# Antibody Fv variants against a Duncaniella glycosyltransferase

The target was a glycosyltransferase from Duncaniella, possibly a single domain of it: MQPLFSIITVTYNAEDVLPATLKSIKEQTCHLYELIIIDGKSSDATVKIVQDANINNTEIVSEKDRGIYDAMNKGIQKAEGKWIC

The starting antibody Fv, numbered sequentially along each chain: VH: QVQLPESGPRLVKPSETLSLTCSVSGEYISFAGYYWTWIRQHPGKGLEWIGNINRRGSTNYSPSLKTRLTISIDTSKNQFYLRLNSATAADTAVYYCARARSRIRVGNRSALSFDVWGQGTTVTVSS VL: DIVMTQSPLSLPVTPGEPASISCRSSQSLVHSEGYTFLDWYLQKPGQSPQLLIYLGSNRASGVPDRFSGSGSGTYFTLKISRVEAEDVGVYYCMQSIQRTPTFGQGTKVEIK

Modelled complex:
């Protein structure tokens, strides 16, 4: 019923590193997670990589942010998991 | 495999309430990223969006139906519901529940895609 | 509400040939950040609709690459590079840029 984990991932022009992160998430043996992507209005393939990964229970927000602190706060407000990662 | 079977009475008398249940299986409606949606299709016509509800209970309703429409959610039963009051023959249709995946949210708008659909249930409003 | 107008409404096709369906919207479907809030759906005979294309041009999972979406602003096109028999049905465009999504009236594709 409640997600066990809310995974918050902050991205900005992360096309080089994001595929490995998403692969690690998809390979978790526990599937009781939700994924919250807070993207700082990337201009590279970052958003498309998330779309193509097709991970269920994922919310993607793309807008300018005022740095990593601002992005994390946006993600925390959306999370419903028992644990936030 | 995510499934969204619709259930409820197939015959509704005029002036009565049309009531349907969508029972979600293969995933939890309490998780992020989705709007739980009702869509209908009148005989020989196209698709008409009715309304949606998110996991927190926030709803959006078609303006043409808003005064008669209630959508609710029960995350403990993994179900969401349609109630349409004061039914008329114009409400005769195939009713679908659908999962709207939020593809991306920009500003106050989410691009929504109906990526999973129920099989549909025919409701006839007739004396 | 945004009005979505499809053309043609009926499209007889020959297998192996290309097909093209257009969709016009009464307002722009491109958000100020550049994303296109336009989907395409196929309803095969006797079936529920299925998603084909999202965000204007992205194929949904499992959709063959003979399907492609393009366009911008208020004019959008779905193309099938080589029609197959299983492609028959009614095609719908849909906008979600407003809080109330709306569908086009449908284009019935059938084998000639």
């Amino acid at each position: 019923m409640q997600p066990l984990f809310s995974i918050i991932t902050v991205t900005y022009n992360a096309e080089d590193v994001l595929p490995a992160t998403l692969k690690s998430i998809k390979e978790q043996t526990c599937h009781l997670y939700e994924l919250i992507i807070i993207d700082g209005k990337s201009s590279d393939a970052t958003v498309k990589i998330v779309q193509d990964a097709n991970i269920n229970n994922t919310e993607i927000v793309s807008e300018k942010d005022r740095g990593i602190y601002d992005a994390m706060n946006k993600g925390i407000q959306k999370a419903e998991g028992k644990w936030i990662c | 495999q995510v499934q969204l079977p619709e259930s409820g009475p197939r015959l509704v008398k005029p002036s009565e309430t049309l009531s349907l249940t969508c029972s979600v299986s293969g995933e939890y409606i309490s998780f992020a990223g989705y709007y739980w949606t009702w869509i209908r299709q009148h005989p020989g016509k196209g698709l008409e969006w009715i309304g949606n509800i998110n996991r927190r209970g926030s709803t959006n309703y078609s303006p043409s139906l808003k005064t008669r429409l209630t959508i609710s959610i029960d995350t403990s039963k993994n179900q969401f519901y349609l109630r349409l009051n004061s039914a008329t023959a114009a409400d005769t249709a195939v009713y679908y529940c659908a999962r709207a995946r939020s593809r991306i949210r920009v500003g106050n708008r989410s691009a929504l895609s109906f990526d999973v659909w129920g099989q549909g249930t025919t409701v006839t409003v007739s004396s | 509400d945004i009005v979505m107008t499809q053309s043609p409404l009926s499209l007889p096709v020959t297998p192996g040939e290309p097909a093209s369906i257009s969709c016009r919207s009464s307002q722009s479907l491109v958000h100020s950040e550049g994303y296109t809030f336009l989907d395409w759906y196929l309803q095969k005979p006797g079936q529920s609709p299925q998603l084909l294309i999202y965000l204007g041009s992205n194929r949904a999972s499992g959709v063959p690459d003979r399907f492609s979406g393009s366009g911008s602003g208020t004019y959008f096109t779905l193309k099938i590079s080589r029609v197959e028999a299983e492609d028959v049905g009614v095609y719908y465009c849909m906008q979600s840029i407003q809080r109330t999504p709306t569908f086009g009236q449908g284009t019935k594709v059938e084998i000639k």

Every structure and binding outcome described here came from computation, not from experiment.

Variant 1. The replacements were light-chain E33H/P101L. E33 had formed a salt bridge with target K41, while P101 had no lasting contact. The variant was expected to be a stronger binder than the start and became the working design. H33 still rested against K41 without the salt bridge, L101 stayed off the target, and heavy-chain R56 gained packing on target K78. The salt bridge seemed dispensable, but the contacts did not clearly explain the gain.

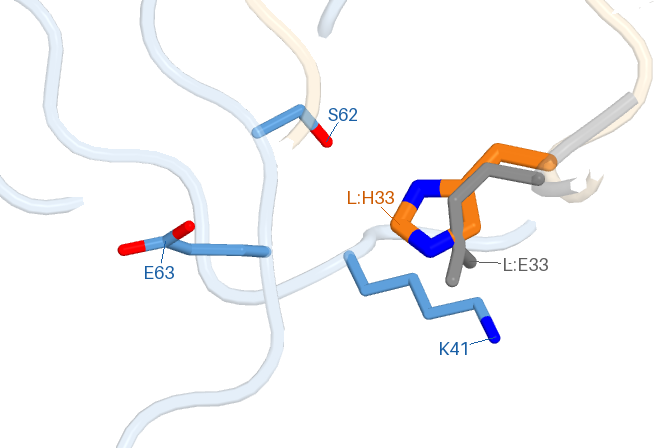
Light-chain E33H beside target K41, S62 and E63, with the old side chain gray, the new one orange and the target residues blue. Each close-up shows one of several predicted models, with close polar atoms joined by dashes; the discussion ignores those that don't recur across predictions.

Variant 2. Heavy-chain Y34L was paired with light-chain Y54P. Y34 had packed against target N57 and hydrogen-bonded to it, whereas Y54 only grazed target Q51 and D52. The pair was predicted to destabilize the complex greatly. Neither new residue held a contact. Leucine lacks tyrosine's hydrogen-bonding hydroxyl, and proline may have strained the light-chain framework, so either could have been responsible.

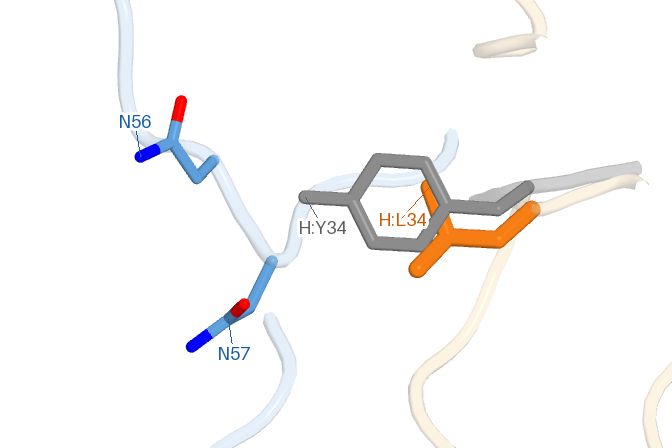
Heavy-chain Y34L with target N56 and N57.

Variant 3. Heavy-chain A32G/R55H altered two partners of target E34. A32 had met it through packing and a backbone hydrogen bond; R55 had formed a salt bridge with it while also contacting target K78 and E80. A much weaker binder was expected. G32 merely brushed target N57, and H55 hydrogen-bonded to E80. Both had let go of E34, probably because glycine offers no side chain and histidine lacks arginine's reach and dependable charge.

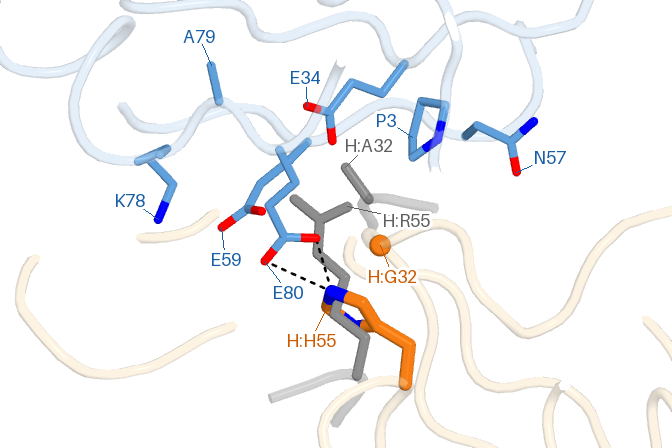
Heavy-chain A32G/R55H with target residues including E34, N57, K78 and E80.

Variant 4. Heavy-chain V106I came with light-chain Y35W. V106 had lightly touched target S62, and Y35 had lain against target V47. Predicted to stabilize the complex, both replacements entered the working design. I106 remained marginal, but W35 covered both V47 and Q51, a turn apart on a target helix. The broader ring was the likelier contributor, although it was not tested alone.

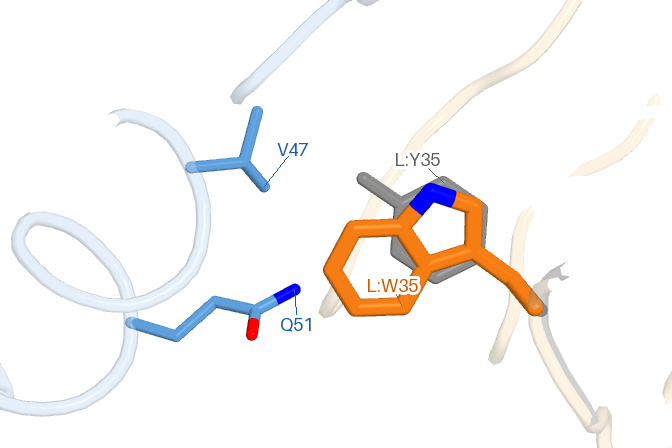
Light-chain Y35W with target V47 and Q51.

Variant 5. This variant combined heavy-chain R105T with light-chain V30L. R105 had made backbone-to-backbone hydrogen bonds with target I60 and S62 and packed against V61, with its charge near the similarly positive target K78. V30 had no regular contact. Predicted binding was essentially unchanged, and the working design stayed as it was. T105 kept the backbone bonds and packing, removed the like-charge pairing and hydrogen-bonded to target E59. Those apparent advantages brought no net benefit, perhaps because this position worked mainly through its backbone.

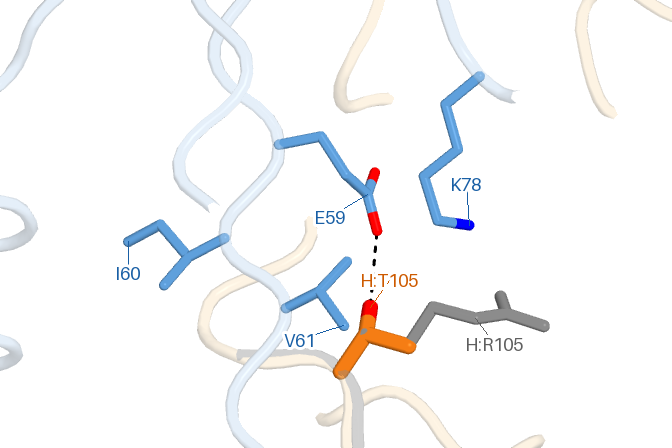
Heavy-chain R105T with target E59, I60, V61 and K78.

Variant 6. Heavy-chain R55Y/R105Y exchanged two arginines, the first bridging to target E34 and the second lying along the target strand from I60 to S62. The variant was expected to be a far weaker binder. No reliable arrangement of the complex emerged, so new contacts could not be read. Loss of the E34 salt bridge was a plausible cause, though Y105 may have contributed.

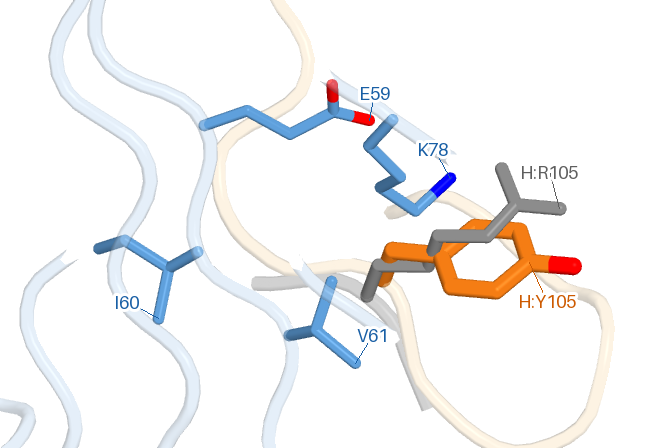
Heavy-chain R105Y with target E59, I60, V61 and K78.

Variant 7. Heavy-chain S30F/F31H changed neighbors in CDR-H1. S30 had hydrogen-bonded to the backbone of target M1, and F31 had nestled among target P3, L32, Y33 and N57. The replacements were predicted to destabilize the complex. F30 found target Q2, P3 and E80, but H31 retained only N57, and heavy-chain A32 lost target E34. The smaller, more polar histidine probably suited this largely nonpolar patch less well, and bulk at position 30 may have shifted the loop.

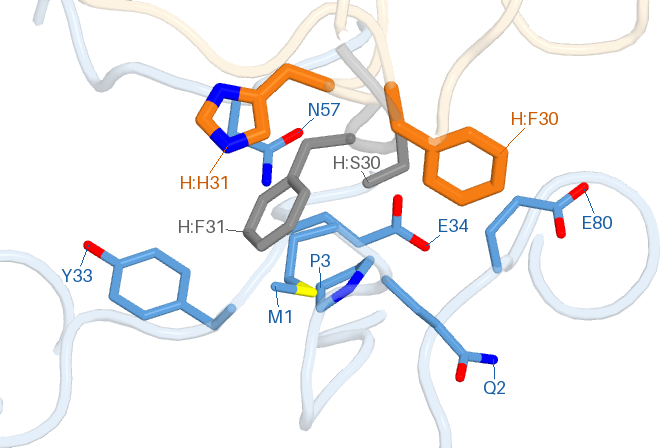
Heavy-chain S30F/F31H with target M1, Q2, P3, Y33, E34, N57 and E80.

Variant 8. Heavy-chain R105S accompanied light-chain W35Y. R105 had paired with the target strand at I60 and S62, and W35 had spanned target V47 and Q51. The result was expected to be a weaker binder. S105 preserved the strand pairing, whereas Y35 only skimmed the helix. This pointed to the smaller ring as the cost, without excluding an effect of serine.

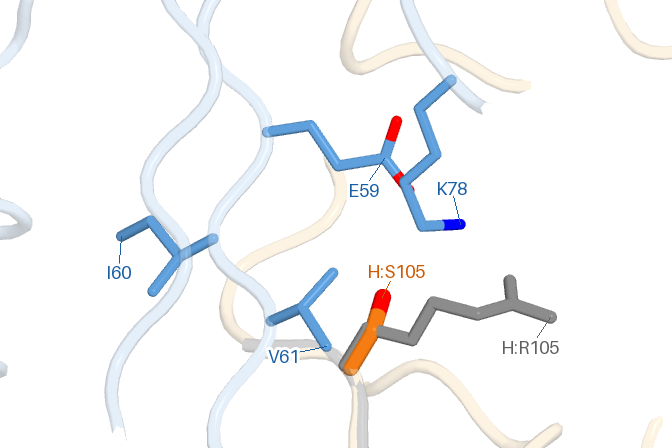
Heavy-chain R105S with target E59, I60, V61 and K78.

Variant 9. Heavy-chain S30G/A100G introduced two glycines. S30 had bonded to the target M1 backbone; A100 had no persistent contact. A large destabilization of the complex was predicted. G30 lost the M1 bond, heavy-chain F31 traded target P3 and Y33 for L4, and heavy-chain A32 stopped packing against target E34. Glycine's flexibility may have loosened CDR-H1, CDR-H3 or both.

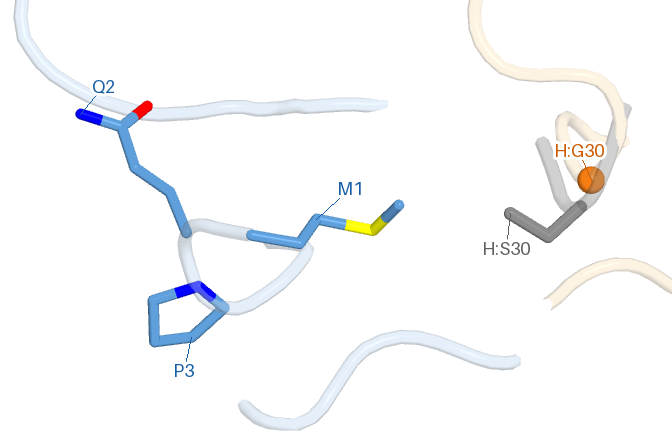
Heavy-chain S30G with target M1, Q2 and P3.

Variant 10. In heavy-chain Y28I/R55Y, the old tyrosine had rested on target M1 and L32, and the arginine had engaged target E34, K78 and E80. This was expected to be a much weaker binder. I28 packed against target P3 and L32. Y55 hydrogen-bonded to E80 but left E34, and heavy-chain R56 lost its bonds to the target Q77 and K78 backbones. The same losses had accompanied histidine at position 55, suggesting that arginine there supported a wider polar network.

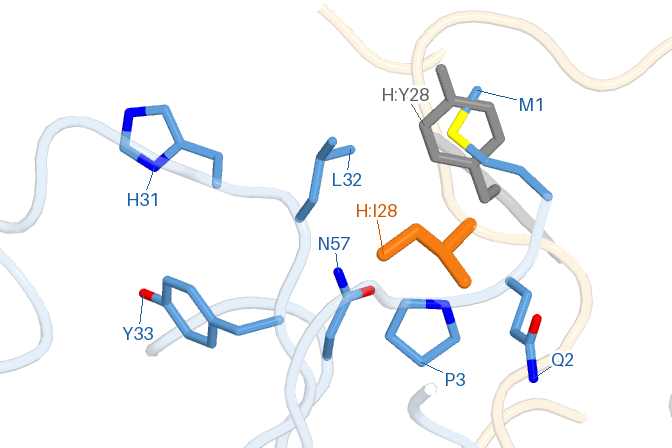
Heavy-chain Y28I with target residues including M1, P3 and L32.

Variant 11. Heavy-chain R105T/N108D was combined with light-chain L29V/V30L. Of the four old residues, only R105 had consistently touched the target, along I60 to S62. The set was predicted to stabilize the complex and was carried into the working design. T105 again kept the strand pairing and bonded to target E59, while the other three made no steady contact. Since R105T with V30L had been neutral, the gain apparently required N108D, L29V or both, for reasons the contacts did not reveal.

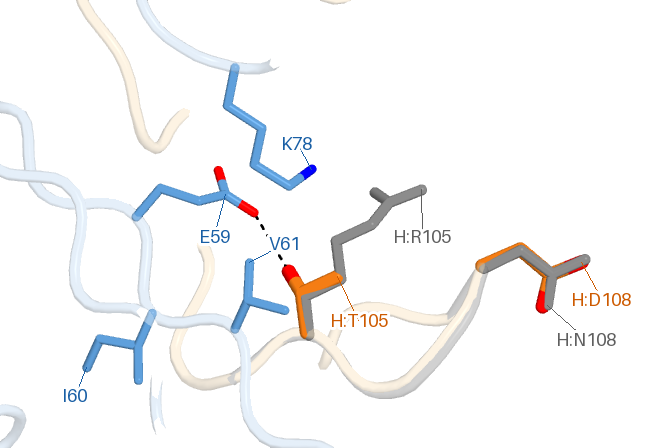
Heavy-chain R105T/N108D with target E59, I60, V61 and K78.

Variant 12. Heavy-chain I104E/S110Y altered CDR-H3, where I104 had packed against target V47 and S62, and S110 had just reached target E59. A far weaker binder was expected. The antibody could not be placed on the target with confidence. Burying a charge beside the nonpolar V47 was probably costly, although the bulk of Y110 could also have interfered.

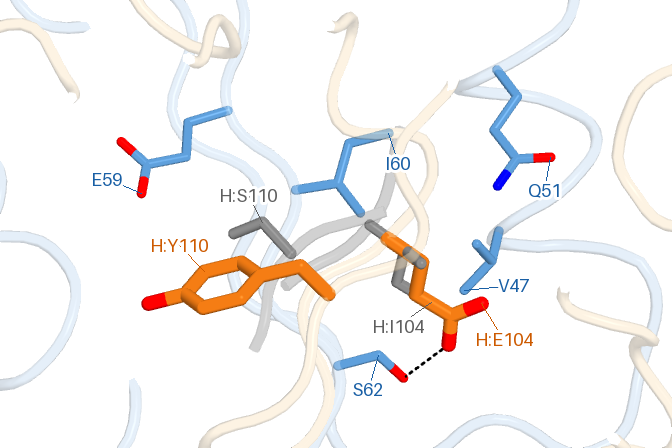
Heavy-chain I104E/S110Y with target V47, Q51, E59, I60 and S62.

Variant 13. The replacements were heavy-chain G33N/R101S. G33 had grazed target T58 and E59, and R101 had hydrogen-bonded to target N56 and the I55 backbone. Together they were predicted to destabilize the complex severely. S101 held no contact, N33 only brushed E59, and neighboring heavy-chain A32 lost target E34. Serine was presumably too short to stand in for arginine, and asparagine may have disturbed a loop shape that glycine allowed.

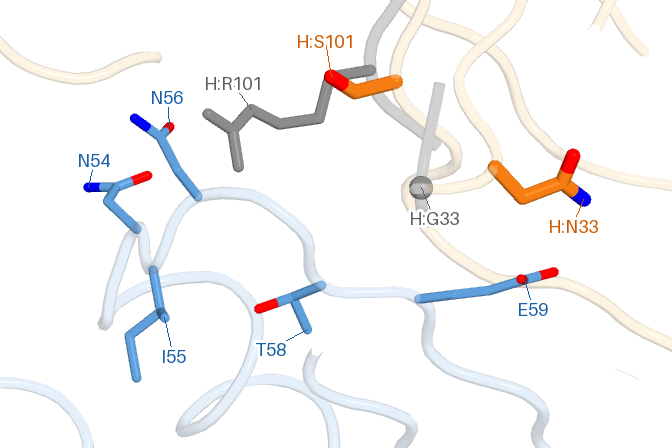
Heavy-chain G33N/R101S with target N54, I55, N56, T58 and E59.

Variant 14. Heavy-chain R55W/I104M replaced the salt-bridge partner of target E34 and the residue lying against target V47 and S62. The variant was expected to be a much weaker binder. Its modelled placement was too uncertain to assign contacts. Tryptophan cannot supply the salt bridge, and flexible methionine may have fitted less snugly than isoleucine, but the two effects could not be separated.

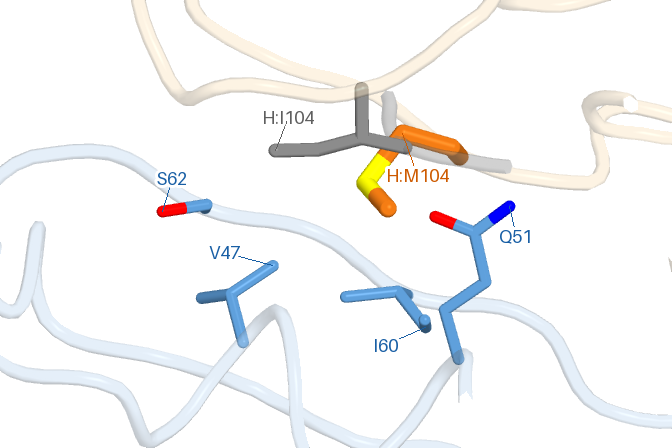
Heavy-chain I104M with target V47, Q51, I60 and S62.

Variant 15. Heavy-chain R56G was joined by light-chain W35Y. R56 had bonded to the target Q77 and K78 backbones and formed a salt bridge with E80; W35 had covered target V47 and Q51. The combination was predicted to destabilize the complex. G56 lost its hold on the target and Y35 kept only V47. Heavy-chain R55 picked up a salt bridge to E80, which may have partly offset these losses.

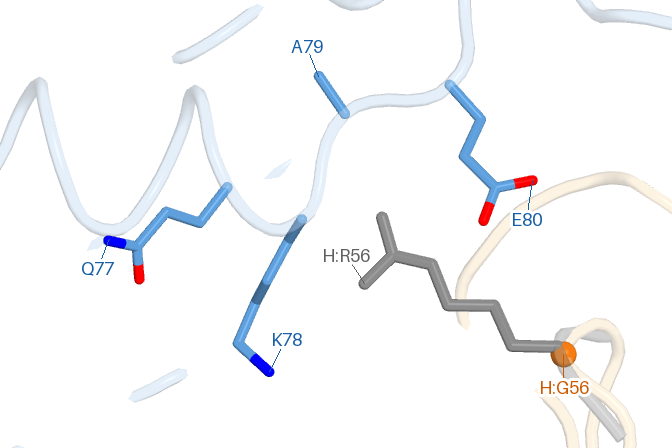
Heavy-chain R56G with target Q77, K78, A79 and E80.

Variant 16. Heavy-chain Y34T/R101T changed two residues that had hydrogen-bonded to one target loop, Y34 at N56 and N57, and R101 at I55 and N56. It was expected to be a far weaker binder. Neither threonine maintained a contact. Threonine can form hydrogen bonds, so the likely shortcoming was reach.

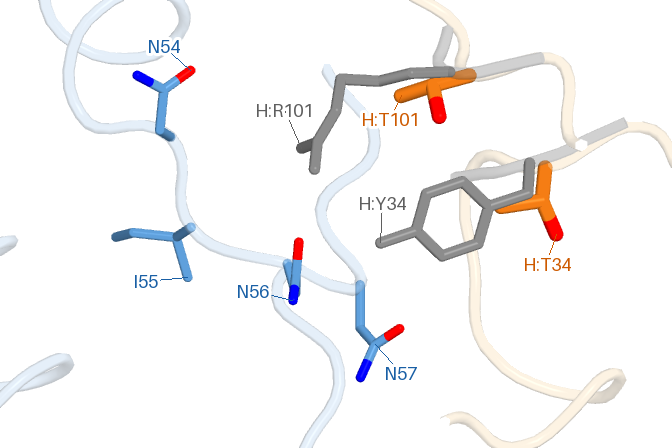
Heavy-chain Y34T/R101T with target N54, I55, N56 and N57.

The best design overall was variant 11, which had a confidently modelled interface and was expected to be a much stronger binder than the start. It carried heavy-chain R105T/V106I/N108D and light-chain L29V/V30L/E33H/Y35W/P101L.

Its sequence: VH: QVQLPESGPRLVKPSETLSLTCSVSGEYISFAGYYWTWIRQHPGKGLEWIGNINRRGSTNYSPSLKTRLTISIDTSKNQFYLRLNSATAADTAVYYCARARSRITIGDRSALSFDVWGQGTTVTVSS VL: DIVMTQSPLSLPVTPGEPASISCRSSQSVLHSHGWTFLDWYLQKPGQSPQLLIYLGSNRASGVPDRFSGSGSGTYFTLKISRVEAEDVGVYYCMQSIQRTLTFGQGTKVEIK

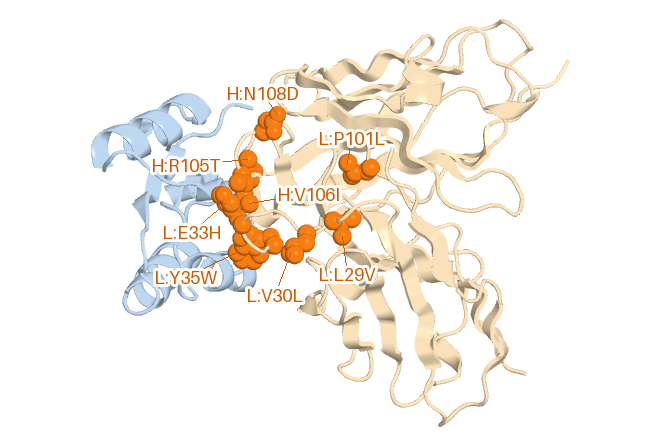
The whole final complex, with the target pale blue, the binder pale orange and the side chains that differ from the start as orange spheres.

Because replacements always came in groups, the preferences of single positions remained inferences. In the heavy chain, the predictions favored long hydrogen-bonding side chains: R55 and R56 for the acidic target E34 and E80 and the Q77–K78 backbone, and Y34 and R101 for the target I55–N57 loop. They also favored nonpolar packing, with heavy-chain F31 among target P3, L32 and Y33, and heavy-chain I104 against target V47. Small heavy-chain residues S30 and A32 held target M1 and E34. Heavy-chain position 105 paired with the target strand through its backbone, where threonine served about as well as arginine.

In the light chain, the predictions favored a broad aromatic, W35, across target V47 and Q51, and did not require a salt bridge to target K41. The changes to avoid were chiefly in the heavy chain: rings in place of R55, shorter side chains at 34, 56 or 101, a charge at 104, and reshaping of the loop from 30 to 33.